# Nanobody mutations against a bacterial acylphosphatase

The target was a bacterial acylphosphatase: MLQYKLKIVGVVQGVGFRYFVRQKATRLELTGAVWNCPDGSVEVVVQGEQALLDQLVEQCKLGPAYSKVATVDVEREEVCDNLMGFEIRR

The starting nanobody, numbered sequentially along its chain, was: EVQLVESGGGLVQPGGSLTLSCAASGFTVSTYVMAWYRQAPGKKRELVAGVNIGGIIAYMDSVKGRFTISRDNAKNSVYLQMNSLRAEDTAVYYCAAGSPDEDDPGYWGQGTLVTVSS

The two are predicted to dock like this:
Amino acid sequence: MLQYKLKIVGVVQGVGFRYFVRQKATRLELTGAVWNCPDGSVEVVVQGEQALLDQLVEQCKLGPAYSKVATVDVEREEVCDNLMGFEIRR
Amino acid sequence: EVQLVESGGGLVQPGGSLTLSCAASGFTVSTYVMAWYRQAPGKKRELVAGVNIGGIIAYMDSVKGRFTISRDNAKNSVYLQMNSLRAEDTAVYYCAAGSPDEDDPGYWGQGTLVTVSS
């Protein structure tokens, strides 16, 4: 069980990115949350097995059809509390 | 009422230039993700260039160095300067606005045709 924090920069808000992340994470049985940031980026916190986390990162580098991802920064974090489900945060 | 009105399309020779304009009403362009998309016959609609609310600009690879997106907050407008046009740039160009609040469908203009032909 690992936790990643992602910062996704580009044309990534208003293009269905948060739903894309939730859909992919749910399919991979990963838990966490995704939200839009005031600086125009999308951030994700996600927990699961490393191989599945890495697959989610690769999907985020592609993004949904109407997006253009410039960078995906990944930080490994300590797991303090288990997250339940995968939610879009406001 | 939200409206996006594109203008500036037309017929141009290869190597030529055009400037597309998108006048927005009903919202402030600086608070939305503003983008230009294009759709050629028989192809999927694709992102050409966009600017996010933080001012970060992204271009599709084939237009980098040739196209420039800009935003004029005083005129509530977005522009696409297209230089060194090629035949493969022929398409209907759409201005689009994406709300950062939800993953709602964005707002789209009616489109303006750009034809690059000898």
């Amino acid at each position: 069980m690992l936790q990643y924090k992602l910062k996704i920069v580009g044309v990534v808000q208003g293009v269905g990115f948060r739903y894309f992340v939730r859909q992919k994470a749910t399919r991979l049985e990963l838990t966490g949350a995704v939200w839009n940031c005031p600086d125009g980026s999308v951030e994700v916190v996600v927990q699961g097995e490393q191989a599945l986390l890495d697959q989610l990162v690769e999907q985020c580098k592609l993004g949904p059809a109407y997006s253009k991802v410039a960078t995906v920064d990944v930080e490994r974090e300590e797991v303090c509390d288990n997250l339940m489900g995968f939610e879009i945060r406001r | 009422e939200v409206q996006l009105v594109e203008s500036g399309g037309g017929l141009v020779q290869p190597g030529g230039s055009l400037t597309l304009s998108c006048a927005a009403s009903g919202f402030t362009v600086s608070t939305y993700v503003m983008a230009w998309y294009r759709q050629a016959p028989g192809k999927k609609r694709e992102l050409v260039a966009g600017v996010n609310i933080g001012g970060i600009i992204a271009y599709m690879d084939s237009v980098k160095g040739r196209f420039t997106i800009s935003r004029d907050n005083a005129k509530n407008s977005v522009y696409l300067q297209m230089n060194s046009l090629r035949a493969e740039d022929t398409a209907v160009y759409y201005c689009a606005a994406g709300s950062p609040d939800e993953d709602d469908p964005g707002y789209w203009g009616q489109g303006t045709l750009v034809t690059v032909s000898s």

All structures and binding outcomes described here came from computational prediction, not from measurement.

## The CDR2 and CDR3 loops

Round 1 changed the nanobody's G to D at position 54 in CDR2, along with G to Y at position 98 and S to R at position 99 in CDR3. The starting design had no reliable placement on the target, so the old residues had no assignable contacts. The variant underperformed in silico against the parent, meaning the best design so far. Its placement was also uncertain, leaving the result unexplained.

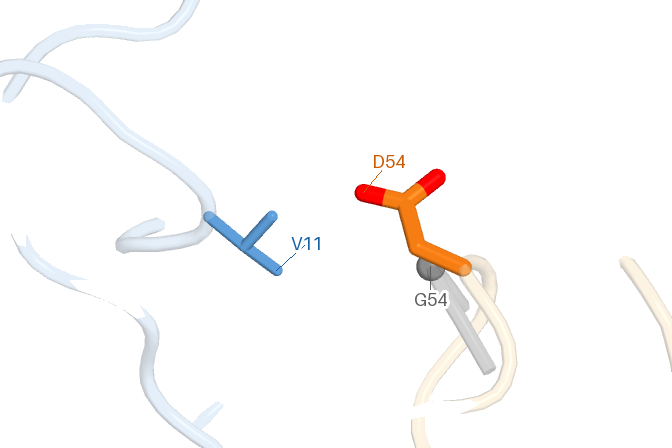
G to D at position 54 near target V11, with the old binder overlaid on the new pose, the old side chain in gray, the new one in orange and the target in blue. Here and below, any dashes link polar atoms that lie close in one sampled model; some don't hold up in repeat predictions, and the text doesn't count them.

Round 2 made two small CDR2 mutations in the starting design: G to A at position 54 and I to V at position 56. Predicted binding was weaker. One added a methyl group and the other removed one, but no dependable pose showed which mattered.

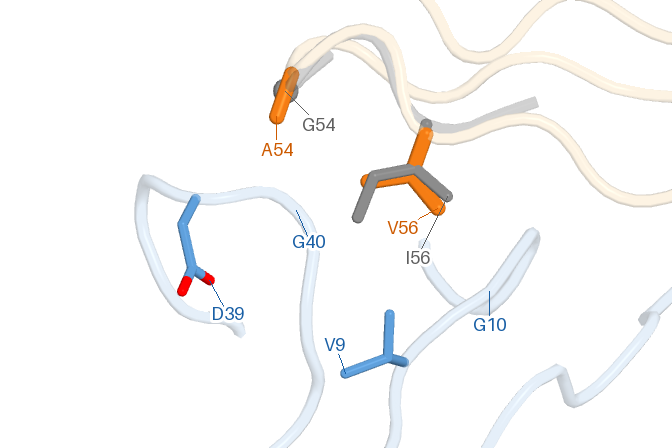
G to A at position 54 and I to V at position 56, with target V9, G10, D39 and G40.

Round 3 paired N to D at position 52 with G to I at position 54, giving CDR2 a negative charge and a branched hydrophobic side chain. The pair was computed to be unfavorable, again without trustworthy contacts to interpret.

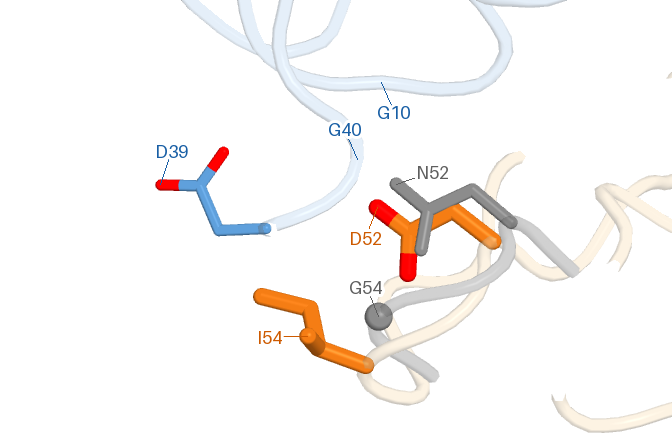
N to D at position 52 and G to I at position 54, with target G10, D39 and G40.

Round 4 moved a proline along CDR3, through P to D at position 100 and E to P at position 102. The variant underperformed in silico. Proline restricts the backbone, so relocating it may have reshaped the loop, but the pose was too uncertain to tell.

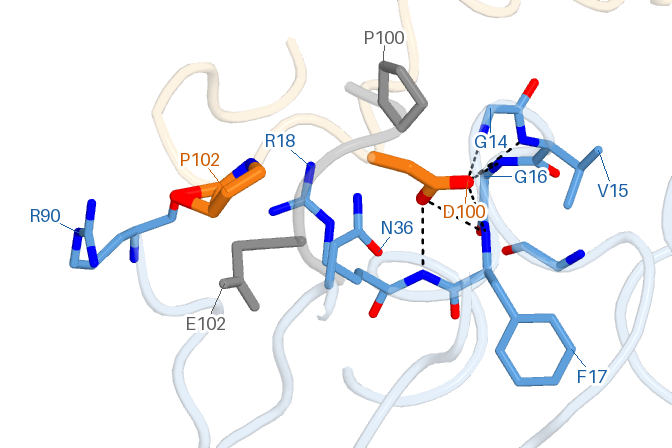
P to D at position 100 and E to P at position 102 near target G14, R18 and N36, with the old binder overlaid on the new pose.

Round 5 tested G to R at position 54 alone. Predicted binding weakened, and the placement stayed unresolved. Every replacement of G54 so far had accompanied a loss, suggesting that this turn needed glycine's small size or backbone freedom.

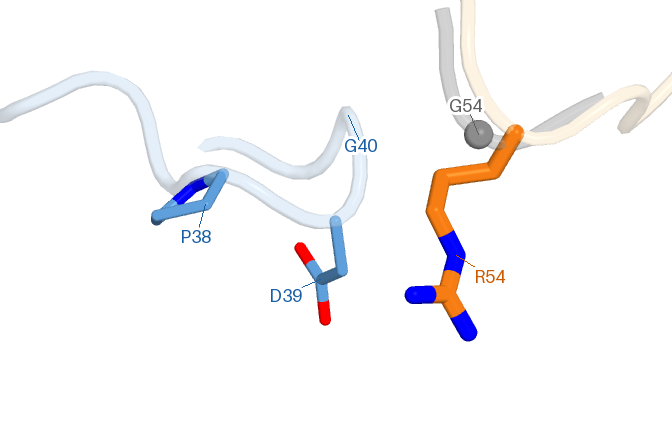
G to R at position 54, with target P38, D39 and G40.

## CDR1 and the first half of CDR3

Round 6 changed V to T at position 33 in CDR1 of the starting design, where the valine had no assignable partner. This variant outperformed the parent in silico by a wide margin and replaced it. The complex now had a defined pose, with binder T33 hydrogen bonded to the backbone of target Q13. Threonine is shaped like valine but carries a hydroxyl in place of one methyl, which probably let it satisfy a polar backbone group without needing more room.

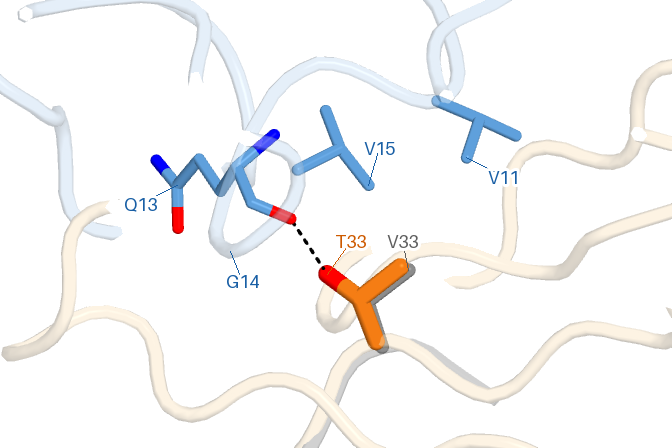
V to T at position 33, with target V11, Q13, G14 and V15.

Round 7 combined T to S at position 31 with P to N at position 100. Binder T31 had no consistent partner, while the backbone of P100 hydrogen bonded to target R18 and N36. Predicted binding was much weaker. N100 kept those bonds, but binder D103 lost its backbone bond to target V15, and binder P105 came away from target G14. Proline may have been bracing the loop, although its effect was not separated from that of position 31.

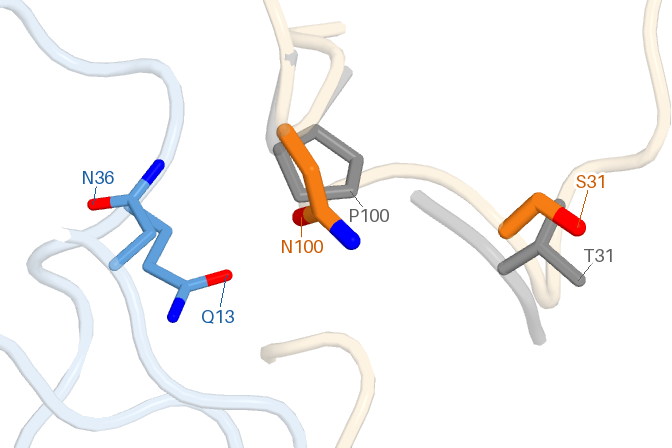
T to S at position 31 and P to N at position 100, with target Q13 and N36.

Round 8 introduced T to Y at position 33, G to N at position 98 and P to K at position 100. In the parent, T33 bonded to target Q13, G98 grazed target G14, and P100 bonded to target R18 and N36. The set was computed to be highly unfavorable, and no reliable pose remained. Tyrosine's hydroxyl lies much farther out than threonine's and probably could not make the same bond, though any of the three mutations could have contributed.

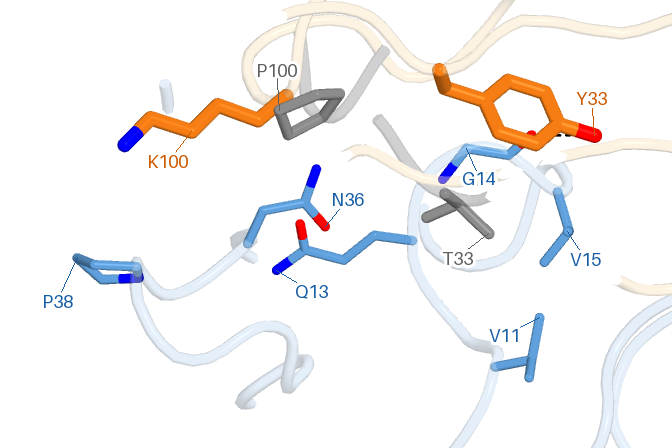
T to Y at position 33 and P to K at position 100, with target Q13, G14, N36 and P38.

## CDR2 and the acidic stretch of CDR3

Round 9 changed I to V at position 56 and D to E at position 104. Binder I56 had only brushed target V9, and D104 had lightly touched target G14, V15 and G16. Predicted binding was stronger, and both mutations joined T33 in the parent.

V56 now rested against target V9, while E104 remained peripheral. The shorter hydrophobic side chain may have fitted the target strand better, but neither mutation was tested alone. Binder D103 also lost its salt bridge to target R18, and the contacts that vanished in round 7 vanished here too, so their loss alone was an unlikely explanation for that earlier result.

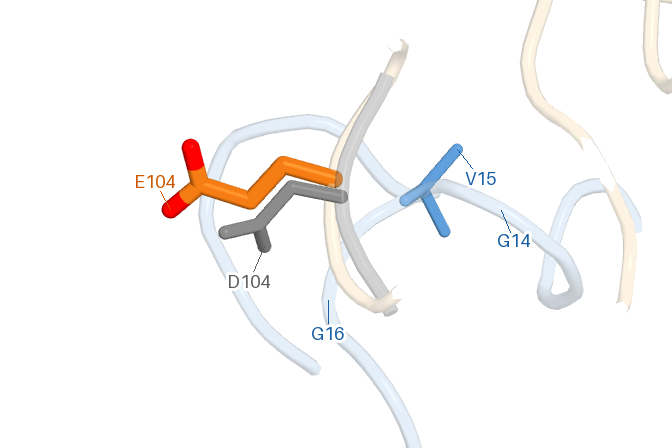
D to E at position 104, with target G14, V15 and G16.

Round 10 brought together G to Y at position 54, A to L at position 58 and D to S at position 103. G54 had skimmed target D39 and G40, and A58 had leaned on target K68. D103 had made a backbone bond to target G16 and lain against target Y19. The variant underperformed badly in silico and could not be placed with confidence. Crowding by the larger CDR2 side chains was one possible cause.

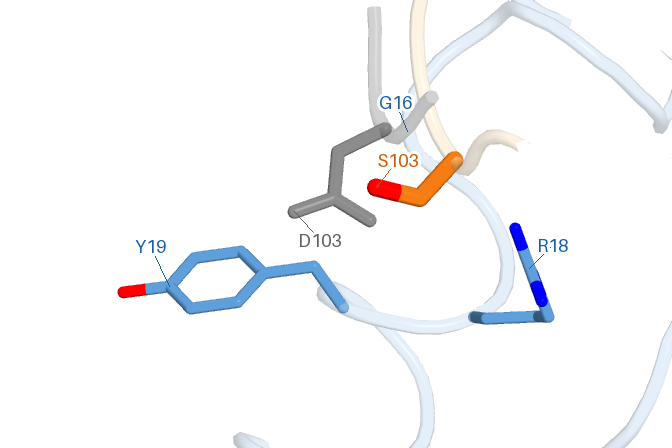
D to S at position 103, with target G16, R18 and Y19.

Round 11 tried I to Y at position 53, A to L at position 58 and D to G at position 103. Binder I53 had sat against target G40, with A58 and D103 engaged as before. Predicted binding fell sharply, and the pose again became uncertain. Rounds 10 and 11 both introduced L58 and removed D103, making those changes suspects without distinguishing between them.

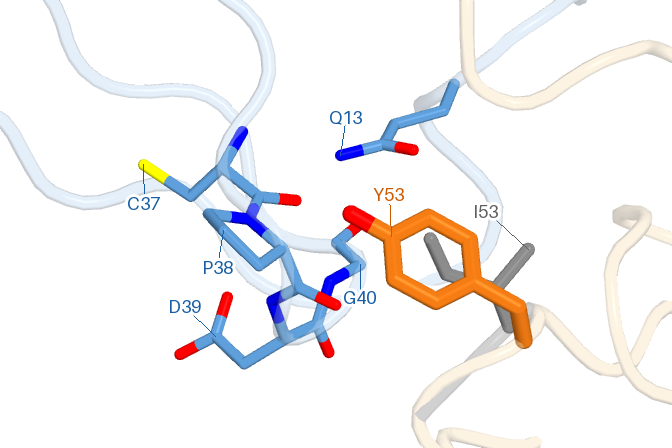
I to Y at position 53 near target Q13 and C37 through G40, with the variant overlaid on the earlier design's pose.

Round 12 changed G to N at position 98, P to S at position 100 and D to Y at position 103. G98 had lain at the edge of target G14, P100 had bonded to target R18 and N36, and D103 had met target G16 and Y19. The combination was computed to be strongly unfavorable.

N98 pressed against target G14 and bonded to the backbone of target Q13, while binder T33 lost its own bond there. S100 only grazed target G14, and Y103 retained just the contact with target Y19. Binder L47 gained a contact with target V11, and binder E102 a backbone bond with target G16, but these apparently did not compensate for the bonds given up.

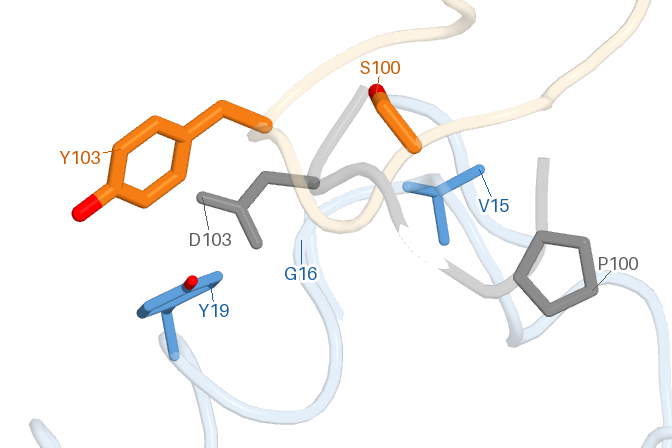
P to S at position 100 and D to Y at position 103 near target V15, G16 and Y19, with the old binder overlaid on the new pose.

Round 13 made three CDR3 mutations: S to N at position 99, D to L at position 101 and P to V at position 105. S99 had lightly touched target G14, D101 had brushed target R18 and R90, and P105 had rested on target Y66. The variant outperformed the parent in silico, and all three mutations were carried forward.

N99 and L101 made only marginal contact. V105 kept target Y66, added packing against target V15 and formed a backbone hydrogen bond with target G14. Unlike proline, valine has a backbone NH to donate, a plausible though unisolated source of the gain. Elsewhere, binder P100 settled against target Q13, and binder D103 formed salt bridges with target R18 and R90.

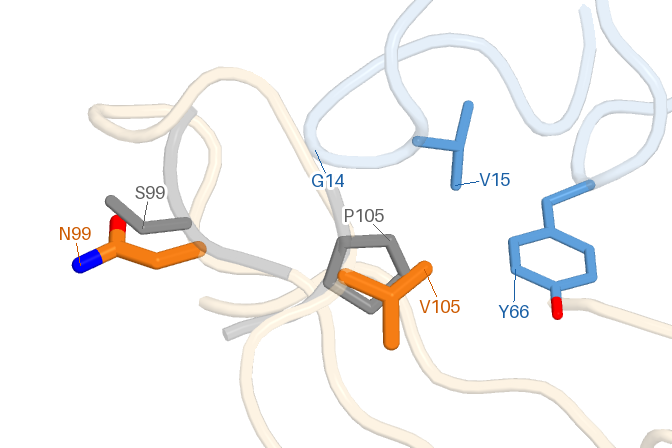
S to N at position 99 and P to V at position 105, with target G14, V15 and Y66.

## Around target Q13, R18 and K68

Round 14 combined T to S at position 31, T to V at position 33 and N to S at position 99. T31 had no regular partner, T33 bonded to target Q13, and N99 skimmed target G14. Predicted binding was weaker. V33 lay against target Q13 without the hydrogen bond, while binder P100 and V105 lost their packing on target Q13 and Y66, respectively. The missing hydroxyl was the likeliest cause, given round 6.

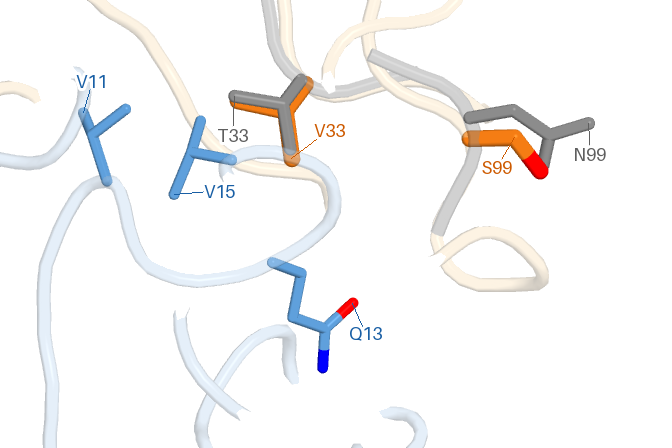
T to V at position 33 and N to S at position 99, with target V11, Q13 and V15.

Round 15 changed Y to Q at position 59, E to Q at position 102 and D to Q at position 103. Y59 had grazed target K68, and the E102 backbone had bonded to target R18. D103 had made backbone bonds to target V15 and G16, besides its salt bridges. The variant underperformed heavily in silico.

The pose shifted, leaving Q59 and Q102 without stable partners and Q103 just reaching target Y19. Binder D61 also lost its salt bridge to target K68. Removing negative charge beside the target's arginines may have unseated the interface.

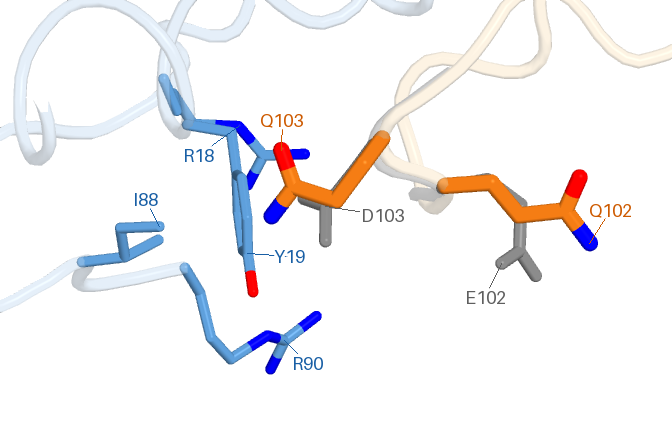
E to Q at position 102 and D to Q at position 103, with target R18, Y19, I88 and R90.

Round 16 introduced T to I at position 33, G to N at position 54 and A to V at position 58. T33 had bonded to target Q13, G54 had brushed target D39 and G40, and A58 had touched target K68. The set was computed to be very unfavorable. Yet all three new residues found packing partners: I33 on target V11 and Q13, N54 on target D39, and V58 on target V11 and K68. Extra contact apparently could not make up for losing the hydroxyl, the glycine or the small alanine.

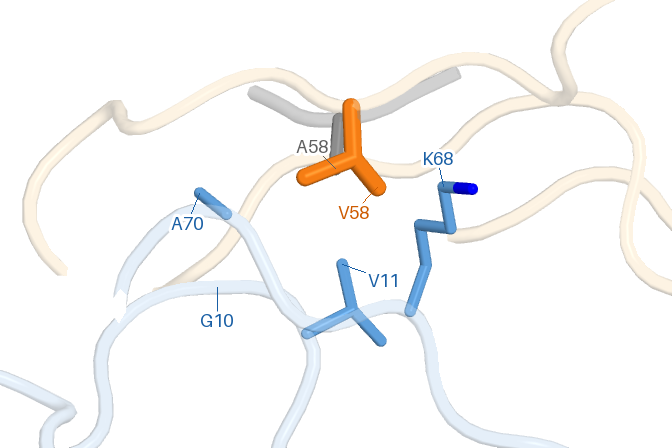
A to V at position 58, with target G10, V11, K68 and A70.

## Side chains facing target G40, R90 and Y66

Round 17 changed only I to L at position 53, where isoleucine had packed against target G40. Predicted binding weakened. L53 made only glancing contact with target Q13, P38 and G40. The two side chains are the same size, so branching close to the backbone probably suited this surface better.

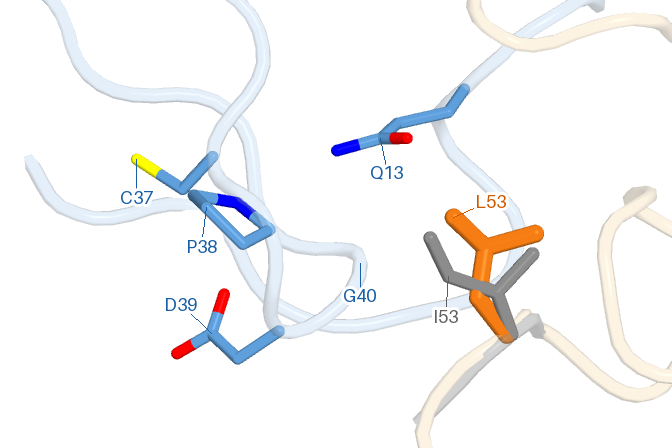
I to L at position 53, with target Q13 and C37 through G40.

Round 18 tested D to L at position 103, replacing the aspartate that paired with target R18 and R90. The mutation was computed to be unfavorable. L103 kept the backbone bond to target G16 and lay against target R18 and I88, but the salt bridges and the bond to target V15 disappeared. Hydrophobic contact seemed a poor substitute for complementary charge.

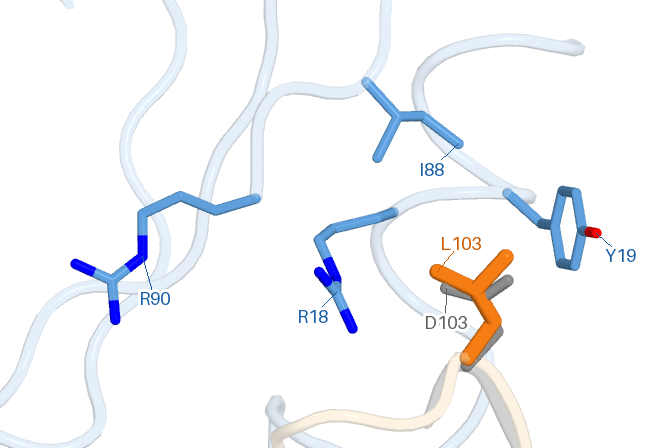
D to L at position 103, with target R18, Y19, I88 and R90.

Round 19 changed V to L at position 105, where valine had bonded to the backbone of target G14 and packed against target V15 and Y66. The variant underperformed in silico. L105 made the same contacts, so they did not explain the difference.

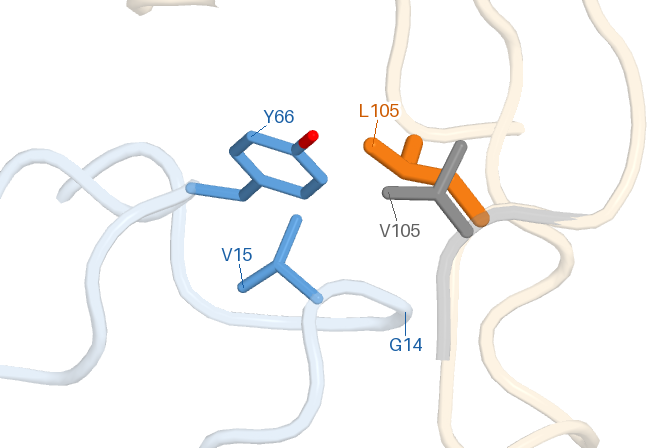
V to L at position 105, with target G14, V15 and Y66.

## The whole interface

The best design was the round 13 variant, which carried T33, V56, N99, L101, E104 and V105. It had a confidently modelled interface and much stronger predicted binding than the start.

Its sequence was: EVQLVESGGGLVQPGGSLTLSCAASGFTVSTYTMAWYRQAPGKKRELVAGVNIGGVIAYMDSVKGRFTISRDNAKNSVYLQMNSLRAEDTAVYYCAAGNPLEDEVGYWGQGTLVTVSS

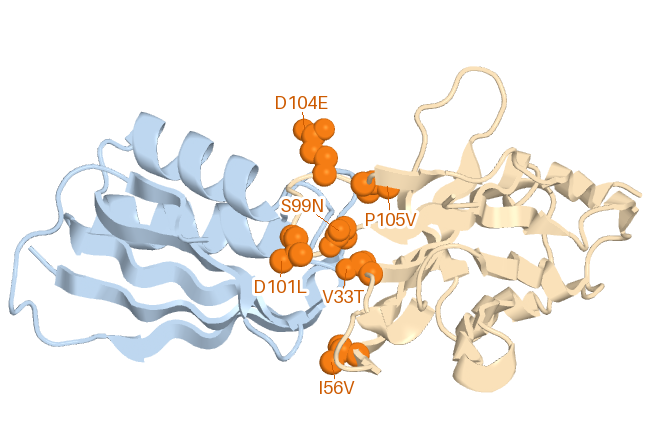
The final complex, with the target in pale blue, the binder in pale orange and side chains that differ from the start as orange spheres.

The predictions favored a binder that engaged the backbone of the target loop from Q13 to G16. The clearest preference was for threonine at binder position 33, a small side chain able to hydrogen bond there. In CDR3, they favored aspartate at 103 facing target R18 and R90, valine at 105 against target V15 and Y66, and probably proline at 100, which was never changed alone.

In CDR2, the favored arrangement was compact: I53 on target G40, V56 on target V9, A58 on target K68, N52 bonded to the backbone of target G10, and glycine at 54. The framework also contributed, though it was never mutated. Binder Y37, R45 and W108 gathered around target Y66, while binder L47 and D61 met target K68.

The predictions argued against putting a hydrophobic residue at 33, removing the charge at 103, adding a side chain at 54, or using leucine at 53 or 105. Larger residues at 58 and 98 also looked risky, although they appeared only alongside other mutations.